The starting design is a 126-residue nanobody that has no dependable placement on its target, so none of its contacts can yet be trusted. The target is PhnF, a GntR-family transcriptional regulator of the phosphonate C-P lyase system, from the Terrabacteria group.

Target sequence: MYRRAPVPLYYQLKELIRDKIRSGEWAEGMRLPSERELCEQYGVSRMTVRQSITDLVHEGLLYREQGRGTFVRRARINQQLDRLTSFTEDMLNRGQTPNARVLSAGMCEADSMVAERLQLPPGQEVFRLYRLRTSDGEPLALELTHIYFPGCERLLEEDLEHNSLYVLLETKYGIALVEALQEVEAGLAGKEEANLLRISPGSPVLLTRRTTYTDHGHPVEYAVSTYRGDRYTFCTRLTREWR

Starting nanobody: QVQLVESGGGLVQAGGSLRLSCAASGNFRYINAMGWYRQTPGSQRELVATIIYDFNGNAGNTNYVDSVKGRFTISGDNAKNTVYLQMSSLKPEDTAVYYCNLVAIVVGRPTYQRYWGQGTQVTVSS

All structures here are computed, as is every judgment that binding rises, falls or holds; nothing is measured. Each mutant is made from the best design so far, called the template, and compared with it. Numbering is sequential along each chain and follows no antibody scheme.

## Mutant 1: Arg29Asp

Arg29Asp is flagged as a possible loss of predicted affinity. It swaps a long, positive CDR1 side chain for a short, negative one. Neither version settles on the target, so no contact explains the loss, and the starting design remains the template.

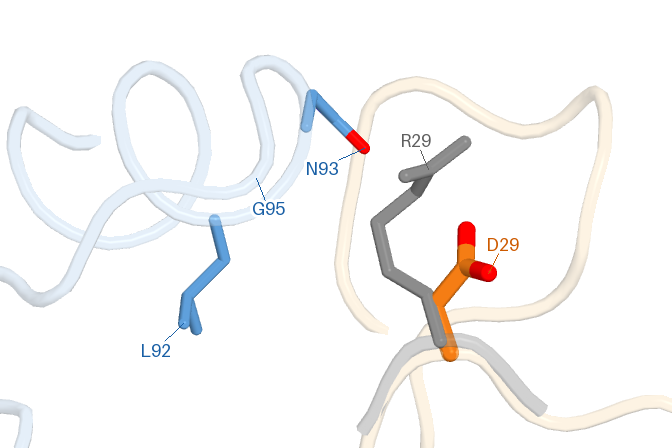
Arg29Asp near target Leu92, Asn93 and Gly95, with the old side chain in gray, the new one in orange and target residues in blue. Each close-up shows one of several predicted models, with close polar atoms joined by dashes; the text counts only contacts that most of the models share.

## Mutant 2: Ile52Phe

Compared with the template, Ile52Phe is predicted to bind worse. A branched aliphatic side chain in CDR2 becomes a larger, flat ring. The placement is still uncertain, so we cannot tell whether the ring crowds anything. Ile52 stays.

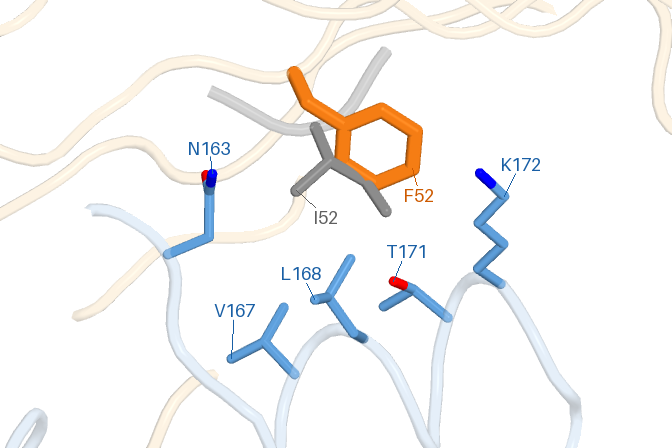
Ile52Phe with target Asn163, Val167, Leu168, Thr171 and Lys172.

## Mutant 3: Arg29Leu/Phe55Ile/Thr111His

Between Arg29Leu/Phe55Ile/Thr111His and the template, the predicted advantage goes to the template. CDR1 loses a charge, CDR2 loses an aromatic ring and CDR3 gains an imidazole. No reliable interface appears and the effects cannot be separated, so all three are dropped.

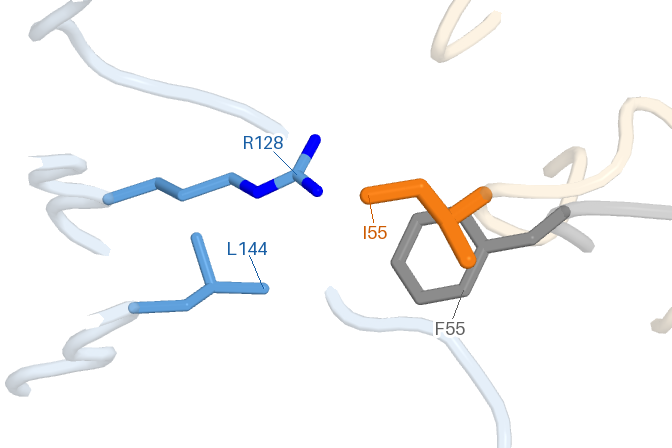
Phe55Ile near target Arg128 and Leu144, with the old binder laid onto the new pose.

## Mutant 4: Thr50Asn/Pro110Gln/Thr111Lys

If the binder takes on Thr50Asn/Pro110Gln/Thr111Lys, its engagement with the target is expected to suffer. The mutations put an amide in CDR2, and an amide and a positive charge in CDR3. These groups could form hydrogen bonds, but the model gives them no dependable partners. The template is unchanged.

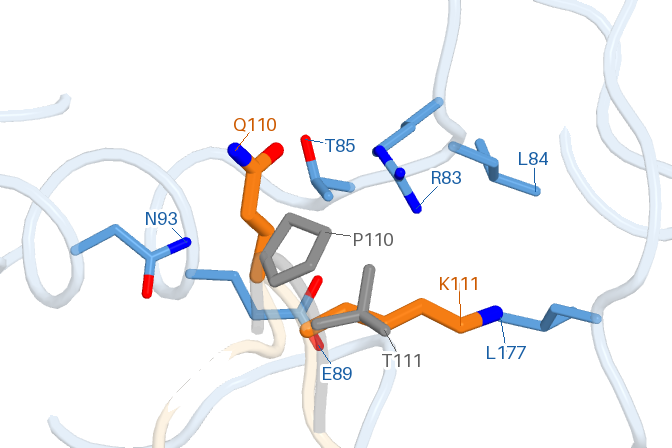
Pro110Gln and Thr111Lys with target Arg83, Leu84, Thr85, Glu89 and Asn93.

## Mutant 5: Arg29Tyr/Asp54Ser/Tyr112Glu

Arg29Tyr/Asp54Ser/Tyr112Glu underperforms the template in the prediction. Charges leave CDR1 and CDR2, while an acid replaces a ring in CDR3. The nanobody again lacks a settled position, leaving the result unexplained, and the set is discarded.

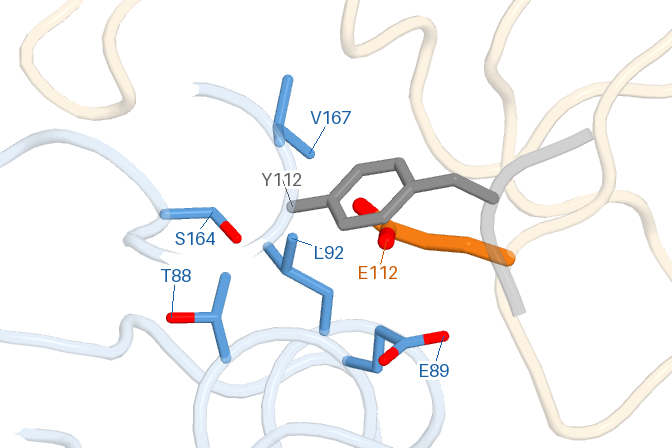
Tyr112Glu with target Thr88, Glu89, Leu92, Ser164 and Val167.

## Mutant 6: Pro110Gln

Pro110Gln, now on its own, is flagged for a possible drop in computed affinity. Proline restricts the backbone, so glutamine may loosen CDR3, although there are no trustworthy contacts to check that idea against. Pro110 is retained.

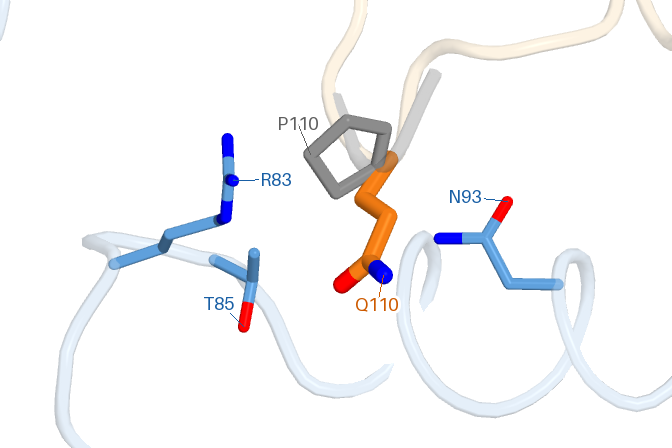
Pro110Gln with target Arg83, Thr85 and Asn93.

## Mutant 7: Asn32Val

Against the template, Asn32Val is predicted to bind far better. The nanobody now has a well-defined placement, with Val32 of CDR1 resting against target Val167, a helix residue.

Burying an asparagine costs it hydrogen bonds to water, whereas valine is of similar size and suits a nonpolar neighbour. That probably helps the surfaces close together. Because the mutation stands alone, it earns the credit, and this mutant becomes the template.

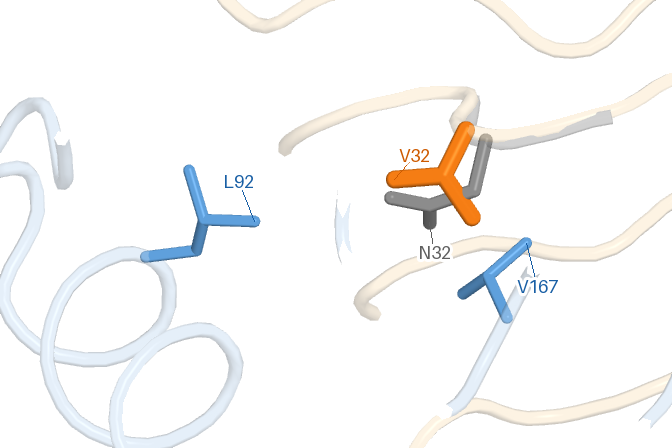
Asn32Val with target Leu92 and Val167.

## Mutant 8: Thr111Asn/Tyr112Asn

Set Thr111Asn/Tyr112Asn against the template, and the predicted advantage lies with the mutant. In CDR3, Thr111 only grazes target Leu84, Thr85 and Glu89. Asn111 forms hydrogen bonds to the backbone of Leu84 and to Glu89, fitting work for an amide.

Asn112 keeps the tyrosine's backbone hydrogen bond and packing with Glu89, but gives up its contact with target Val167 and its hydrogen bond to target Ser164. The new bonds may outweigh those losses, though neither mutation is tested alone. Both go forward.

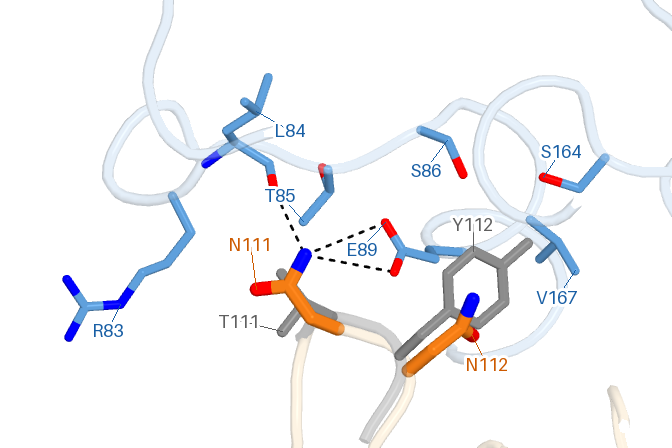
Thr111Asn and Tyr112Asn with target Leu84, Thr85, Glu89, Ser164 and Val167.

## Mutant 9: Asp54Asn/Pro110Ser

With Asp54Asn/Pro110Ser, the binder's engagement is expected to be severely impaired. Residue 54 of CDR2 lies against target His162 as either acid or amide. Ser110 keeps the backbone hydrogen bond to target Asn93 but loses proline's packing against target Arg83.

Next door, Asn111 loses its bond to target Glu89, and a new contact between binder Ile52 and target Leu168 does not compensate. A less constrained CDR3 is a plausible cause, but the pair cannot establish it. We keep the template.

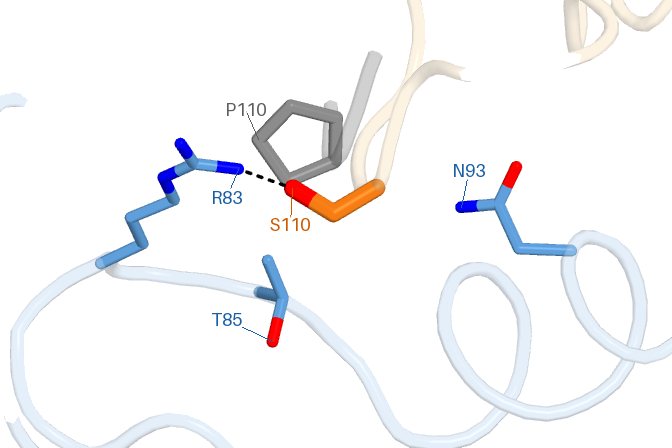
Pro110Ser with target Arg83, Thr85 and Asn93.

## Mutant 10: Tyr53Ala/Asp54Asn/Phe55Leu

Tyr53Ala/Asp54Asn/Phe55Leu is computed to outperform the template. All three lie in CDR2. Tyr53 only brushes target Asn163, so alanine sacrifices little, and Asn54 still meets target His162.

Leu55 keeps phenylalanine's packing on target Thr88, Pro98, His162 and Asn163, along with the backbone-to-backbone hydrogen bond to His162, but no longer reaches Asn99 or Ser164. Binder Asn56 now also touches His162. Perhaps the slimmer loop seats more easily. All three are carried forward, and the presence of Asn54 here points suspicion at Ser110 in the previous mutant.

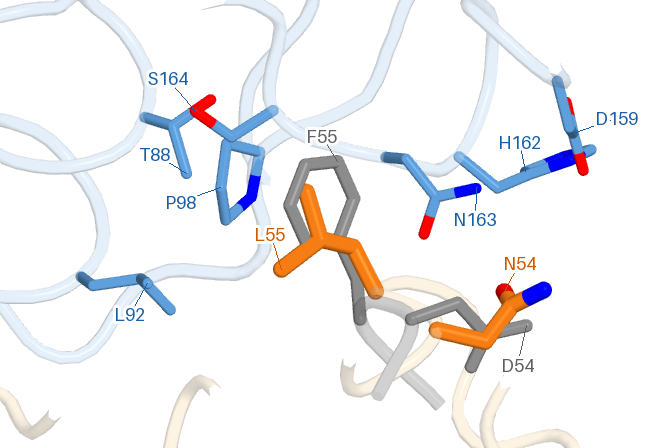
Phe55Leu and Asp54Asn with target Thr88, Pro98, Asp159, His162, Asn163 and Ser164.

## Mutant 11: Thr50Leu

Thr50Leu is flagged as a possible gain in predicted affinity. Both side chains, at the base of CDR2, pack against the helix residue Thr171 of the target. Leucine is longer and wholly nonpolar, and may cover it better.

The surrounding contacts also shift. Binder Ile52 gains packing on target Asn163 while Leu55 loses it, and the Ala53 backbone now bonds to that same residue. Binder Arg114 moves its hydrogen bond from target Thr171 to the Glu170 backbone, and Ile105 leaves target Asn93. The gain may reflect this wider reseating. Leu50 joins the template.

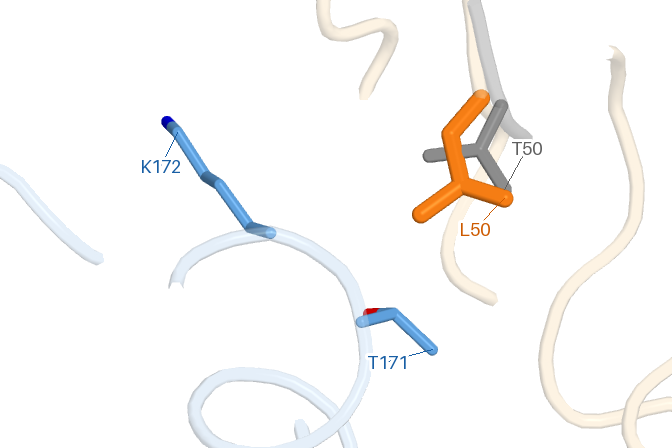
Thr50Leu with target Thr171 and Lys172.

## Mutant 12: Tyr30Leu/Ile105Val/Pro110Ile

Relative to the template, Tyr30Leu/Ile105Val/Pro110Ile is expected to bind worse. Leu30 in CDR1 touches target Leu92, as tyrosine does. In CDR3, the shorter Val105 holds Leu92 but loses target Glu89. Ile110 keeps proline's contacts and adds target Thr85, yet Asn112 loses a hydrogen bond to Glu89.

A looser grip on Glu89 may be the cost, though we cannot assign it to one mutation. None is kept.

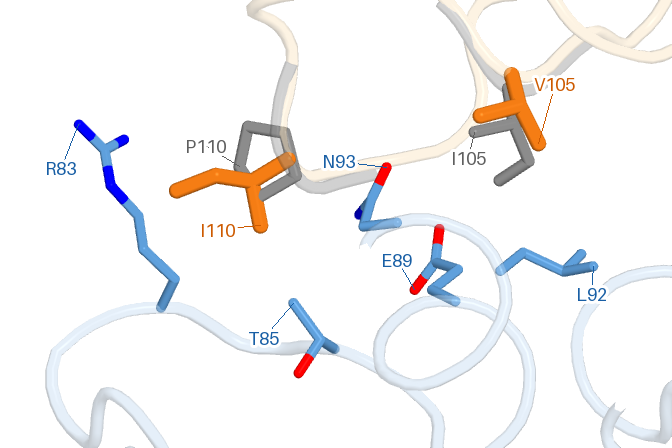
Pro110Ile and Ile105Val with target Arg83, Thr85, Glu89, Leu92 and Asn93.

## Mutant 13: Ala53Leu/Asn112Leu

For Ala53Leu/Asn112Leu, the predicted advantage rests with the template. Leu53 only skims target His162 and Asn163, and the backbone bond from Ala53 to Asn163 disappears, as does the bond from framework Asn61 to that residue.

Leu112 retains the packing and backbone bond with target Glu89, but has no amide for the side-chain bond that Asn112 makes in this template. Binder Ile105 regains target Asn93. The polar losses on both loops probably matter more, and the pair is dropped.

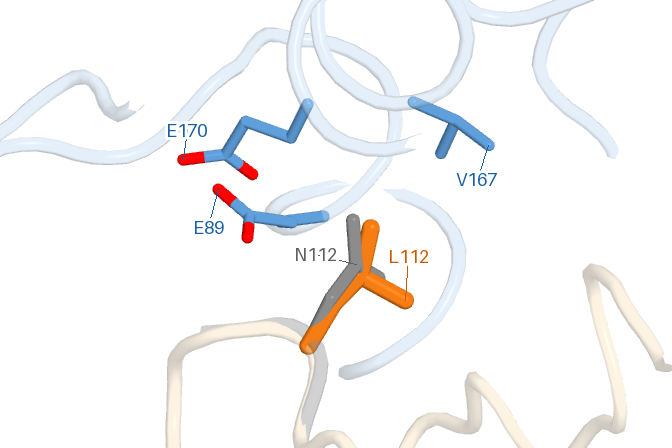
Asn112Leu with target Glu89, Val167 and Glu170.

## Mutant 14: Tyr30Thr/Leu55Pro/Arg109Ala

If the binder acquires Tyr30Thr/Leu55Pro/Arg109Ala, its engagement is predicted to weaken sharply. Thr30 loses target Leu92 and finds no lasting partner. Pro55 touches only target Pro98, giving up Thr88, His162 and the backbone bond to His162. Proline has no backbone NH and limits loop shape, which may explain this.

Residue 109 in CDR3 hardly meets target Asn93 in either form. Further off, Ala53 loses its bond to target Asn163, and both Ile105 and Asn111 lose contacts with target Glu89. The damage spans all three loops, and the template stands.

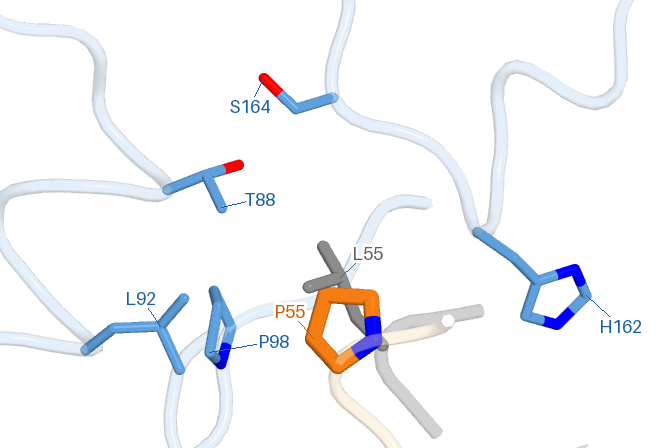
Leu55Pro with target Thr88, Leu92, Pro98, His162 and Ser164.

## Mutant 15: Ala53Lys/Ile105Tyr

Ala53Lys/Ile105Tyr falls far short of the template in predicted binding. Lys53 merely brushes target Asn163, without alanine's backbone bond. Tyr105 touches target Glu89 and Leu92, just as isoleucine does, and Asn111 gains packing on Glu89.

However, binder Arg29 loses its hydrogen bond to the target Asn93 backbone, and Ile52 comes away from target Asn163 and Leu168. Added bulk at either position may be prying the surfaces apart. Neither mutation goes forward.

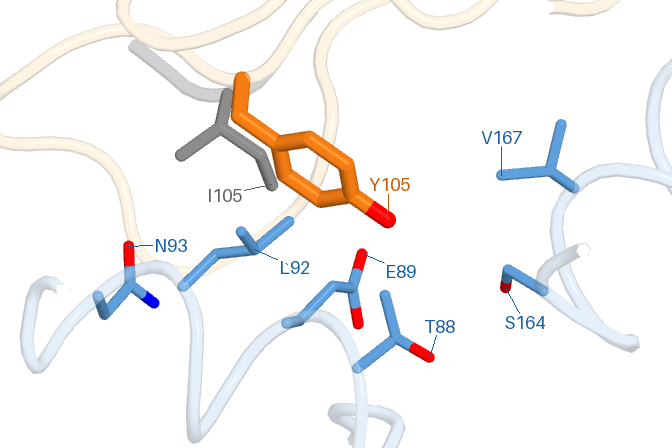
Ile105Tyr with target Thr88, Glu89, Leu92, Asn93, Ser164 and Val167.

## Mutant 16: Leu55Phe

Leu55Phe is flagged as probably making no difference to predicted affinity. The restored ring keeps target Thr88 and the backbone bond to His162, trading packing on His162 for Leu92 and Pro98. Binder Asn54 gains a hydrogen bond to target Asp159, while Ile105 and Asn111 add packing on target Asn93 and Glu89, respectively.

More contacts, then, need not mean stronger predicted binding. The tie also suggests that leucine was not the main source of the gain in mutant 10. Leu55 stays.

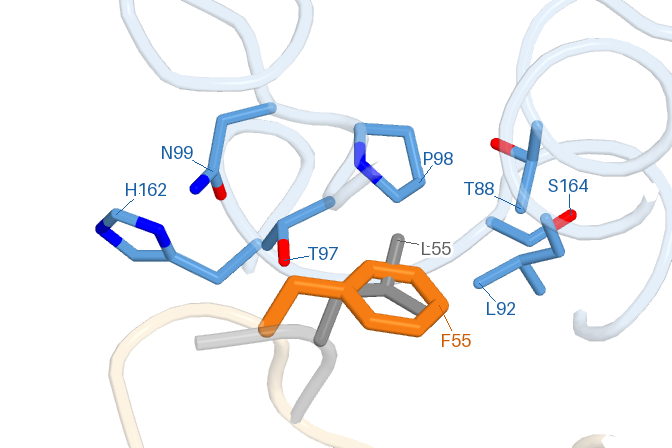
Leu55Phe with target Thr88, Leu92, Pro98, Asn99 and His162.

## The resulting design and its target

The best design is mutant 11, carrying Asn32Val/Thr50Leu/Tyr53Ala/Asp54Asn/Phe55Leu/Thr111Asn/Tyr112Asn. It is predicted to bind far better than the starting design, through a confidently modelled interface.

Final nanobody: QVQLVESGGGLVQAGGSLRLSCAASGNFRYIVAMGWYRQTPGSQRELVALIIANLNGNAGNTNYVDSVKGRFTISGDNAKNTVYLQMSSLKPEDTAVYYCNLVAIVVGRPNNQRYWGQGTQVTVSS

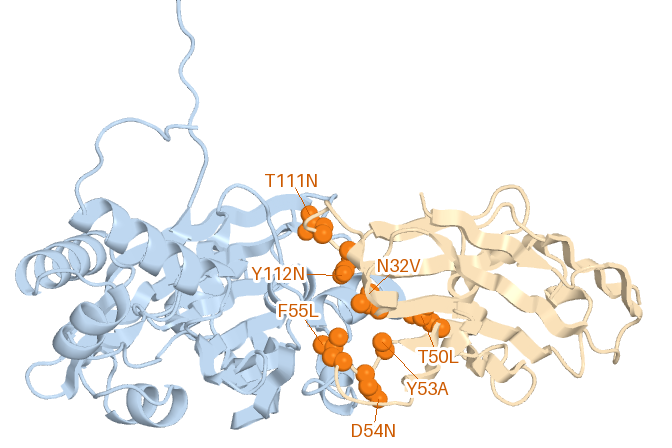
The final complex, with the target in pale blue, the binder in pale orange and side chains that differ from the start as orange spheres.

The predictions favor aliphatic side chains against the target helix bearing Val167, Leu168 and Thr171, supplied by binder Val32, Ile52 and Leu50, respectively. Positions 32 and 50 have the firmest evidence, since each improves the prediction when mutated alone. At the edge, framework Asn63 and CDR3 Arg114 bond to target Lys172 and the Glu170 backbone.

At the target's His162 and Asn163 loop, the predictions favor a close approach by the CDR2 backbone. That means a small residue at 53, leucine or phenylalanine at 55, and hydrogen bonds to Asn163 from Asn54 and framework Asn61.

Around target Glu89, they favor amides at 111 and 112, with proline at 110 against target Arg83. Binder Tyr30 and Ile105 cover target Leu92, and Arg29 bonds to the Asn93 backbone.

The predictions argue against replacing Pro110 or Arg29, although most such tests involve other mutations or an uncertain pose. On the evidence of combined mutations only, they also disfavor proline at 55, long side chains at 53, leucine at 112, a smaller residue at 30, and shrinking or enlarging Ile105.